Q: The target is Hfq, a bacterial RNA-binding protein: MSKKINIQDVFLNHLRKKRIPMTVYLVNGVKIEGVIKGFDNFVIIMKDESQKMIYKHAISTIEPSEEILELEMN

The starting binder is an antibody Fv: VH: QVQLQESGAEVMKPGASVKISCKATGYKFKIGRLEWVKQRPGHGLEWIGEILTLARKSYYNEKFKGKATFTADTSSNTAYMQLSSLTSEDSAVYYCARHHMGMDYWGQGTTLTVSS VL: DIELTQSPATLSVTPGDSVSLSCRASQSVETSLHWYQQKSHESPRLLIKYASSLQSGIPSRFSGSGSGTDFTLSINSVETEDFGMYFCQQSYVVPDTFGGGTKLEIK

Folding the sequences together gives this model.
């Protein structure tokens, strides 16, 4: 069986492992800043001073504060 | 070393369009977030919007939707704001500014005068 | 939109005085509130980021405090180069907004 590369998972896991600060733009215009602590198919857990759970379908854009990892796609 | 160089002052007639440029040096423009701000005497500072260069996503203040359009050219490290259907209300100084934990570097400002 | 109300509108002081400038938000912006200085015929300059963090290159006589809706910019022992306009700005929710400004002028 071949594995499919999930670009979202690669991107999020890189931000989590490297503890790269990021800004999450919500569809309602709110901007949430912090470091990603974990995620699954439906949510992202972020932390700055407090933990926040963000539903993925409420997200418009994720902007890292640092250089983007080159994404490997196979 | 970060510098934002805006295009020069413009004098325009009502109904015209203008394109203001903002050339960036000293940082990685492709992954940057750039803000556009309007300043008129008596009206303070107004946020027009921002462009997230990597995501190719723009967010506009609703007041400027249809008035302002943002673009960016990563090959020349230059952002642009086009203002359409100019009126005297568009006479102002327009700034570009880099956002990196606040608007930490600003262009010198572009003065736009719209007169009949 | 989040309205930012700055007070006072004008603050007249003698160099050496210590002052505090207020910025109040119409709803919580958490700590996504920044302070700028603008002198005549110049672009704004970032002073304080995220309510309390001093921007690199800014003199330590500037400080910021607050969270939520109430924010303060403090200048300890005002110097002659500090006179000008001061603006707060929130980046918590689109659209970003600026306060109306406080003019710091010589008495």
């Amino acid at each position: 069986m071949s594995k499919k590369i999930n670009i979202q998972d690669v991107f999020l896991n890189h931000l989590r492992k490297k503890r790269i600060p990021m800004t999450v733009y919500l569809v309602n215009g709110v901007k949430i800043e912090g470091v990603i602590k974990g995620f699954d198919n439906f949510v992202i857990i972020m932390k700055d001073e407090s933990q926040k759970m963000i539903y993925k379908h409420a997200i418009s854009t994720i902007e890292p504060s640092e250089e983007i990892l080159e994404l490997e796609m196979n | 070393q970060v510098q934002l160089q805006e295009s020069g002052a413009e004098v325009m007639k009502p109904g015209a369009s203008v394109k203001i440029s903002c050339k960036a040096t000293g940082y990685k423009f492709k992954i940057g977030r750039l803000e556009w701000v309007k300043q008129r005497p008596g009206h303070g500072l107004e946020w027009i919007g921002e462009i997230l260069t990597l995501a190719r996503k723009s967010y506009y203040n609703e007041k400027f939707k249809g008035k302002a359009t943002f673009t960016a050219d990563t090959s020349s490290n230059t952002a642009y704001m086009q203002l359409s259907s100019l009126t005297s209300e568009d006479s102002a100084v327009y700034y570009c500014a880099r956002h990196h934990m606040g608007m930490d570097y600003w262009g010198q400002g572009t003065t736009l005068t719209v007169s009949s | 939109d989040i309205e930012l109300t700055q007070s006072p509108a004008t603050l007249s002081v003698t160099p050496g005085d210590s002052v505090s400038l207020s910025c109040r938000a119409s709803q919580s912006v958490e700590t996504s509130l920044h302070w700028y200085q603008q002198k005549s015929h110049e672009s704004p300059r970032l002073l304080i980021k995220y309510a309390s963090s001093l921007q690199s290159g800014i003199p330590s006589r500037f400080s910021g405090s607050g969270s939520g809706t109430d924010f303060t910019l403090s200048i300890n022992s005002v110097e002659t180069e500090d006179f000008g306009m001061y603006f707060c700005q929130q980046s918590y929710v689109v659209p970003d907004t600026f306060g109306g400004g406080t003019k710091l002028e010589i008495k």

Where is the site?

A: It covers strands carrying Tyr25, Lys31, Glu33 and Glu63, the acidic loop around Glu66 and Glu67, and nearby residues. Structures and binding outcomes here are all computed predictions, not measurements. Binder residues are marked HC (heavy chain) or LC (light chain), unmarked residues are Hfq's, and numbering is sequential along each chain.

Q: The first round is HC p.Phe29Lys, where phenylalanine has no steady contact. Does it raise, lower or preserve binding?

A: It raises predicted binding and is kept. Lysine lies against Glu66 and forms a salt bridge, probably suiting the loop's negative charge. HC Lys30 also takes over from HC Lys28 at Glu67.

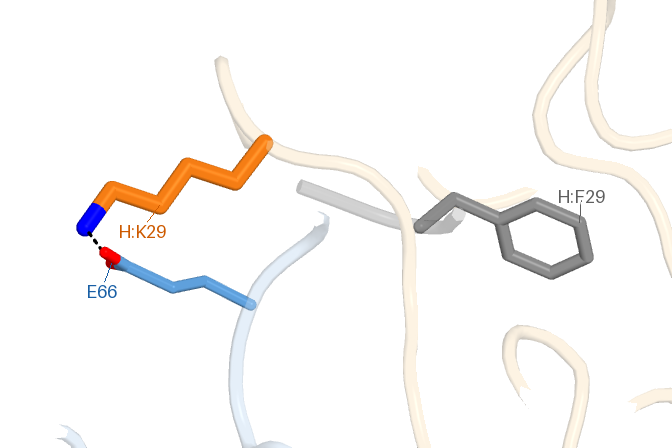
HC p.Phe29Lys beside Glu66, with the old side chain gray, the new orange and the target blue. Only one of the repeated predictions is pictured each time, with dashes for its possible hydrogen bonds; the text counts only contacts that most of the models share.

Q: HC Lys30 touches Glu67, and HC Leu52 touches Tyr25 and Glu63. How does HC p.Lys30Asn with HC p.Leu52His stack up against the running best?

A: Behind it, as modelled. Asparagine has no steady contact. Histidine keeps Glu63 and hydrogen-bonds to Tyr25, while HC Arg33 loses its bonds to Tyr25 and Glu33. Either substitution could be responsible.

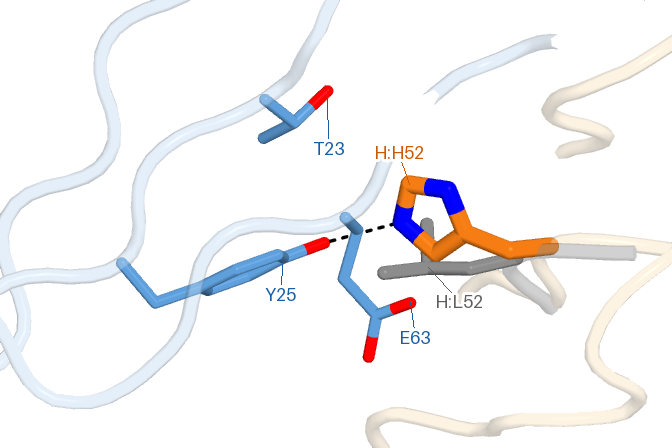
HC p.Leu52His with Thr23, Tyr25 and Glu63.

Q: What happens to recognition with HC p.Leu52Gly, replacing that same leucine, plus LC p.Val93Ile, where valine rests on Gly29 and Val30?

A: Predicted recognition improves, and both carry forward. Glycine only grazes Glu63, and isoleucine keeps valine's partners. Less crowding or fuller hydrophobic packing may help, but their effects are not separated.

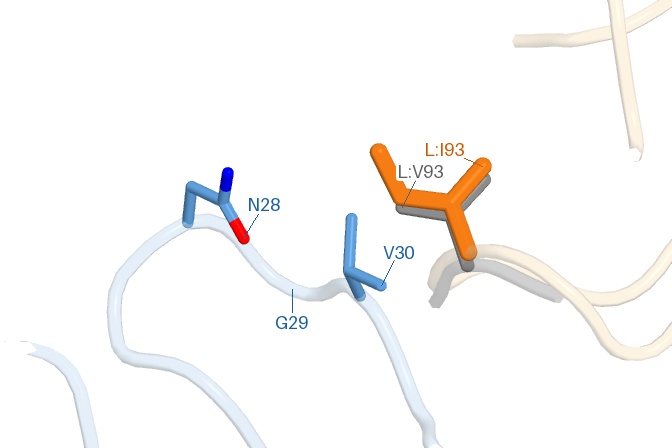
LC p.Val93Ile with Asn28, Gly29 and Val30.

Q: HC Gly102 has no steady contact; LC Tyr92 touches Val30 and bonds backbone to backbone with Lys31. Do HC p.Gly102Tyr and LC p.Tyr92Gln raise or lower binding?

A: They lower predicted binding sharply. No reliable pose emerges, so contacts cannot explain why.

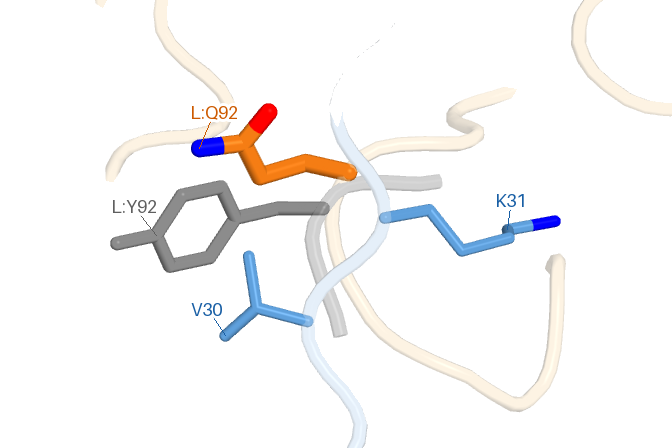
LC p.Tyr92Gln with Val30 and Lys31.

Q: HC Arg33 hydrogen-bonds to Thr23 and Tyr25 and pairs with Glu33, though near the like-charged Lys31. How does HC p.Arg33Ser compare?

A: Far behind the running best in the predictions. Serine merely brushes Tyr25 and Glu63. Arginine's reach and bonding apparently outweigh any repulsion.

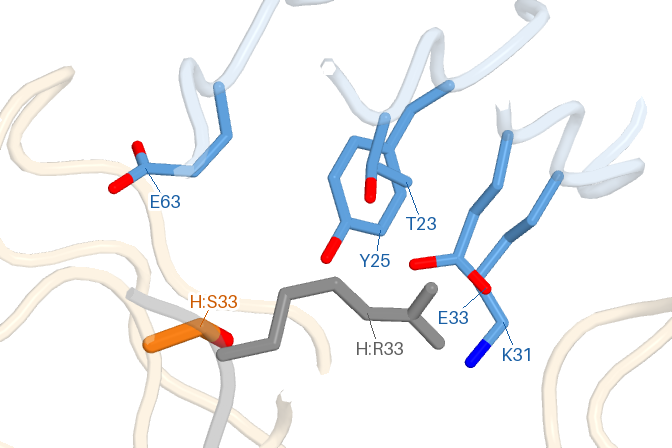
HC p.Arg33Ser with Thr23, Tyr25, Lys31 and Glu33.

Q: HC Tyr59 lies on Tyr25 and hydrogen-bonds to Thr61; LC Tyr92 meets Val30 and Lys31. How do HC p.Tyr59Leu and LC p.Tyr92Gly affect recognition?

A: Modelled recognition suffers greatly. Leucine keeps Tyr25 but loses Thr61; glycine keeps the Lys31 backbone bond but loses Val30. Backbone bonds to Glu63 also disappear. Removing either ring may loosen the fit.

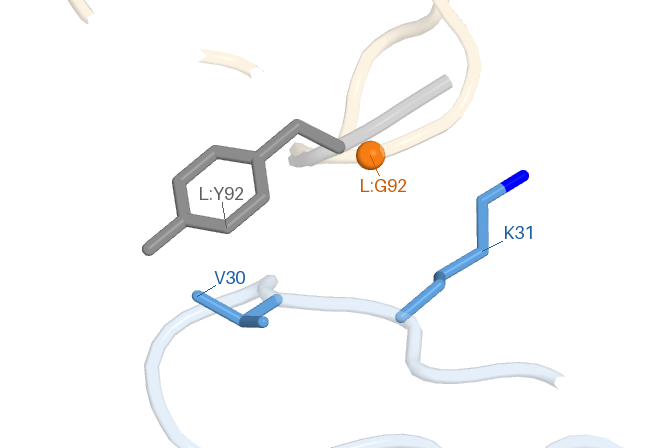
LC p.Tyr92Gly with Val30 and Lys31.

Q: HC Gly32 skims Glu63 and Pro64. Does HC p.Gly32Arg raise, lower or preserve binding?

A: It lowers computed binding. Arginine lies along Ser65, Glu66 and Glu67, forming a salt bridge with the last, while HC Lys29 loses its packing against Glu66. Glycine's small size or flexibility may matter more than another charge pair.

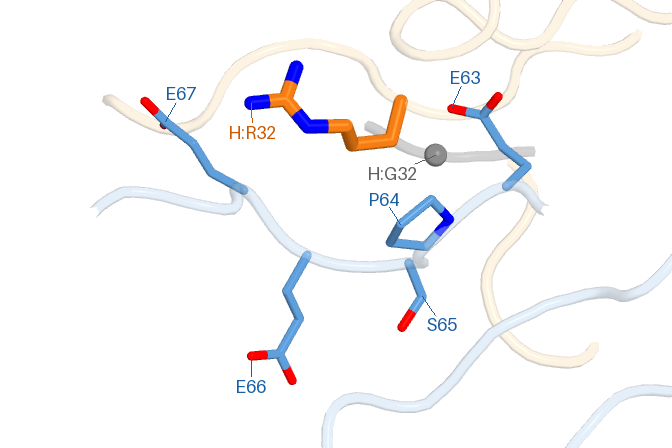
HC p.Gly32Arg with Glu63 through Glu67.

Q: HC Thr53 has a backbone hydrogen bond to Glu63, and LC Asp96 a salt bridge with Lys31. Where does HC p.Thr53Arg with LC p.Asp96Gln stand?

A: It is predicted to trail the running best. Arginine retains the backbone bond, and glutamine touches and hydrogen-bonds to Lys31. The lost charge pair is a plausible cause, though not an isolated one.

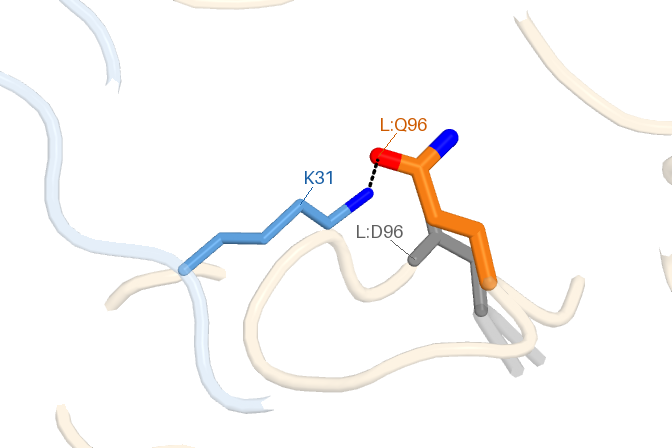
LC p.Asp96Gln with Lys31.

Q: HC Tyr59 contacts Tyr25 and Thr61, while HC His100 hardly reaches Pro21, Glu33 and Ser65. What do HC p.Tyr59Phe and HC p.His100Tyr do to recognition?

A: Predicted recognition looks essentially the same, so neither is kept. Phenylalanine holds Tyr25 without the Thr61 bond, and the new tyrosine settles against Pro21 and Ser65. Loss and gain may cancel, or both may be minor.

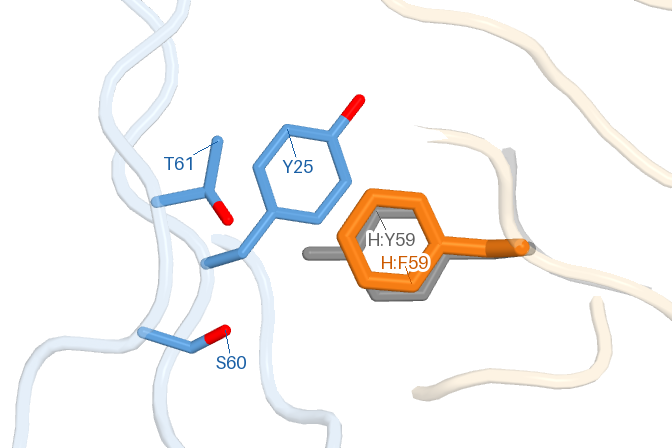
HC p.Tyr59Phe with Tyr25, Ser60 and Thr61.

Q: HC Gly52 only grazes Glu63. Does HC p.Gly52Tyr raise, lower or preserve binding?

A: It lowers modelled binding greatly. Tyrosine hydrogen-bonds to Thr23 and Tyr25 and presses on Glu63, but HC Arg33, HC Lys29 and HC Lys30 each lose packing. Bulk here seems to displace useful neighbours.

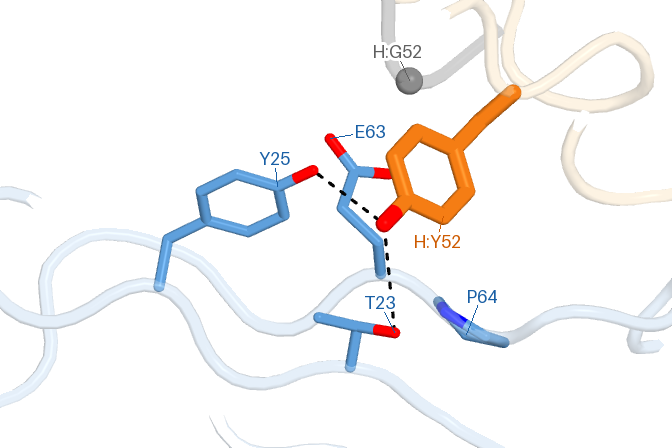
HC p.Gly52Tyr with Thr23, Tyr25, Glu63 and Pro64.

Q: HC Lys30 touches Glu67, and HC Lys57 touches Thr61. How does HC p.Lys30Tyr with HC p.Lys57Gln stack up?

A: Roughly level in the predictions, so the running best stands. Glutamine keeps Thr61, tyrosine finds no steady partner, and HC Lys29 loses Glu66. The contacts do not explain why these losses cost so little.

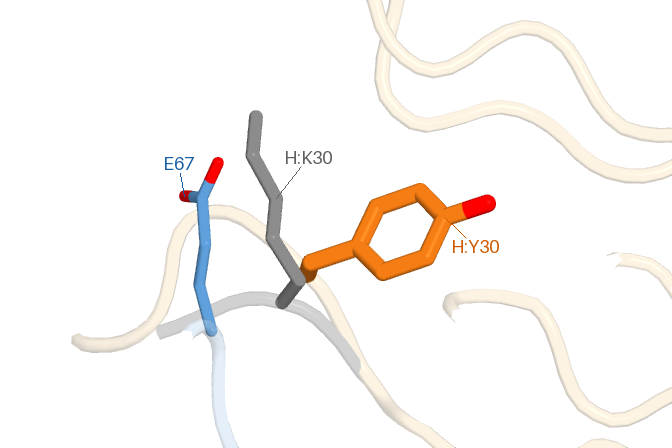
HC p.Lys30Tyr with Glu67.

Q: HC Glu50 touches and hydrogen-bonds to Tyr25 and pairs with Lys31. Could you explain the effect of HC p.Glu50Pro on recognition?

A: Computed recognition suffers badly. Proline scarcely reaches Tyr25, and the backbone bonds from HC Thr53, HC Leu54 and HC Ala55 to Glu63 vanish. Besides removing the charge, proline probably distorts the adjoining loop.

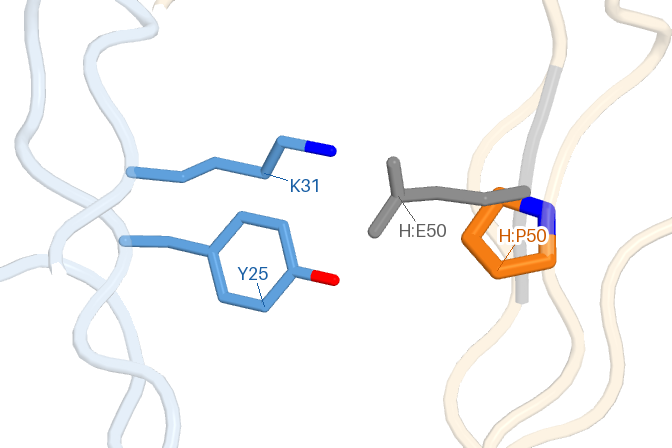
HC p.Glu50Pro with Tyr25 and Lys31.

Q: HC Arg33 bonds to Thr23, Tyr25 and Glu33, while LC Thr31 brushes Glu49. Do HC p.Arg33Thr and LC p.Thr31Glu raise or lower binding?

A: They lower predicted binding. The new threonine only skims Tyr25 and Glu63, and glutamate stays marginal at Glu49. Given the serine round, losing arginine is the likelier cause.

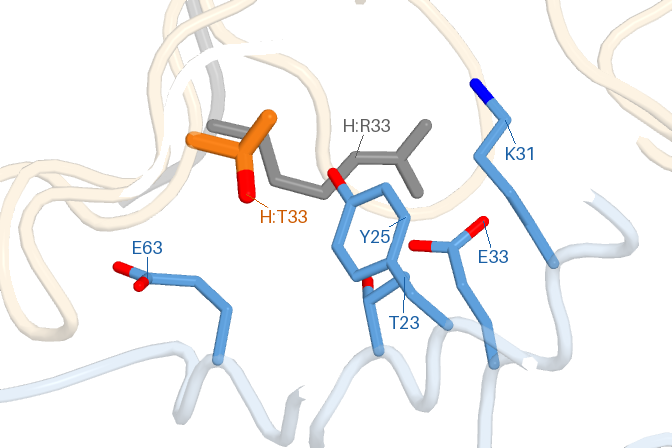
HC p.Arg33Thr with Thr23, Tyr25, Lys31 and Glu33.

Q: LC Ser91 has only faint contact with Lys31. How does LC p.Ser91Trp compare with the running best?

A: Far behind it, as modelled. Tryptophan presses against Thr23, Lys31 and Glu33, perhaps intruding on charged groups that need polar partners or water.

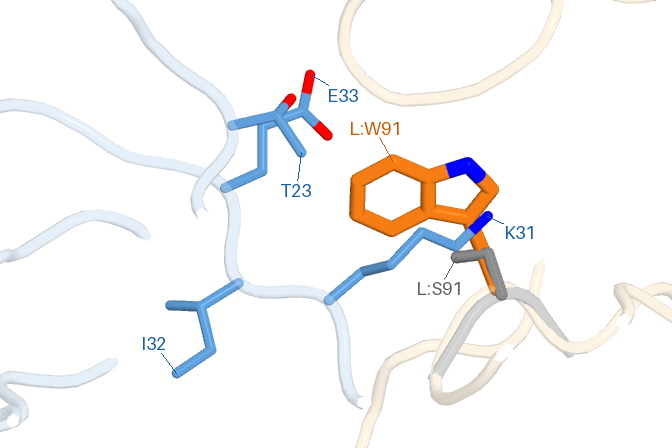
LC p.Ser91Trp with Thr23, Lys31, Ile32 and Glu33.

Q: HC Lys30 touches Glu67; HC Leu54 lies against Glu63, Pro64 and Glu66, with a backbone bond to Glu63. How do HC p.Lys30Tyr and HC p.Leu54Phe affect recognition?

A: Predicted recognition improves, and both are kept. Phenylalanine retains the backbone bond and nestles among Phe11, Pro64 and Ile68. Tyrosine now lines Ser65, Glu66 and Glu67, while HC Lys29 loses Glu66. Filling a hydrophobic patch likely helps, since the earlier pairing with this tyrosine brings no gain, but the rings may cooperate.

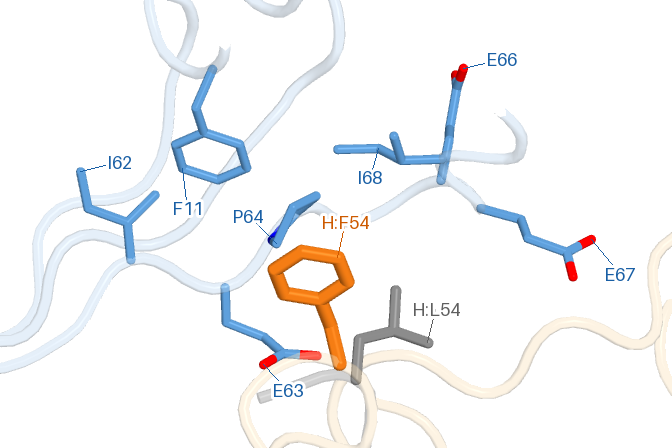
HC p.Leu54Phe with Phe11, Glu63, Pro64 and Ile68.

Q: HC Gly32 and HC Gly52 each just brush Glu63. Do HC p.Gly32Pro and HC p.Gly52Ser raise, lower or preserve binding?

A: They lower computed binding. Proline meets Ser65 and Glu66, which HC Tyr30 loses. Serine touches Glu63 and hydrogen-bonds to Tyr25, while HC Arg33 loses its salt bridge. Either may crowd its neighbours.

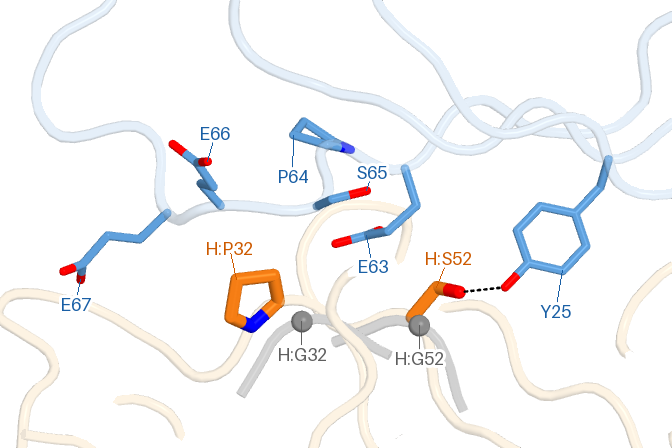
HC p.Gly32Pro and HC p.Gly52Ser with Tyr25 and Glu63 through Glu67.

Q: Which design is best overall?

A: The one carrying HC p.Phe29Lys, HC p.Lys30Tyr, HC p.Leu52Gly, HC p.Leu54Phe and LC p.Val93Ile. It is predicted to bind far better than the start, with moderate confidence in its interface.

Its sequence is: VH: QVQLQESGAEVMKPGASVKISCKATGYKKYIGRLEWVKQRPGHGLEWIGEIGTFARKSYYNEKFKGKATFTADTSSNTAYMQLSSLTSEDSAVYYCARHHMGMDYWGQGTTLTVSS VL: DIELTQSPATLSVTPGDSVSLSCRASQSVETSLHWYQQKSHESPRLLIKYASSLQSGIPSRFSGSGSGTDFTLSINSVETEDFGMYFCQQSYIVPDTFGGGTKLEIK

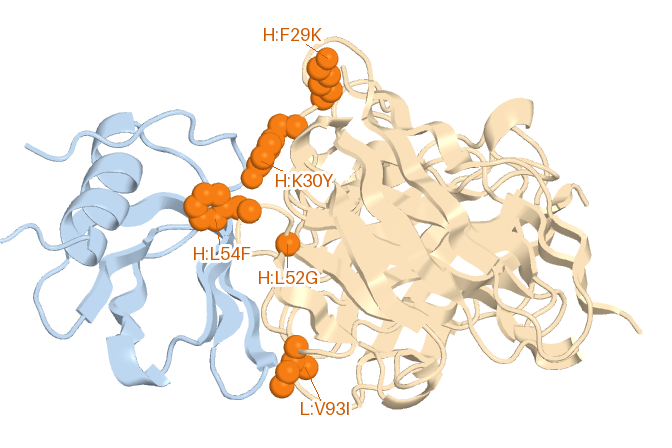
The final complex, with Hfq pale blue, the binder pale orange and the substituted side chains as orange spheres.

Q: What does this target want from a binder?

A: On the strands, the predictions favor matched polar partners: a long, positive HC Arg33 for Thr23, Tyr25 and Glu33, and acidic HC Glu50 and LC Asp96 for Lys31. They favor rings at HC Phe54 on the hydrophobic patch, HC Tyr30 along the acidic loop, HC Tyr59 on Tyr25 and LC Tyr92 on Val30, with aliphatic LC Ile93 alongside. The evidence for these packing residues and LC Asp96 comes only from paired substitutions. Backbone bonds complete the modelled interface, from HC positions 53 to 55 to Glu63, LC Tyr92 to Lys31 and LC Val94 to Gly29.

The predictions also favor glycine at HC positions 32 and 52. They disfavor shortening HC Arg33, proline at HC position 50 and tryptophan at LC position 91. Added contacts tend not to pay when they crowd the polar network already in place.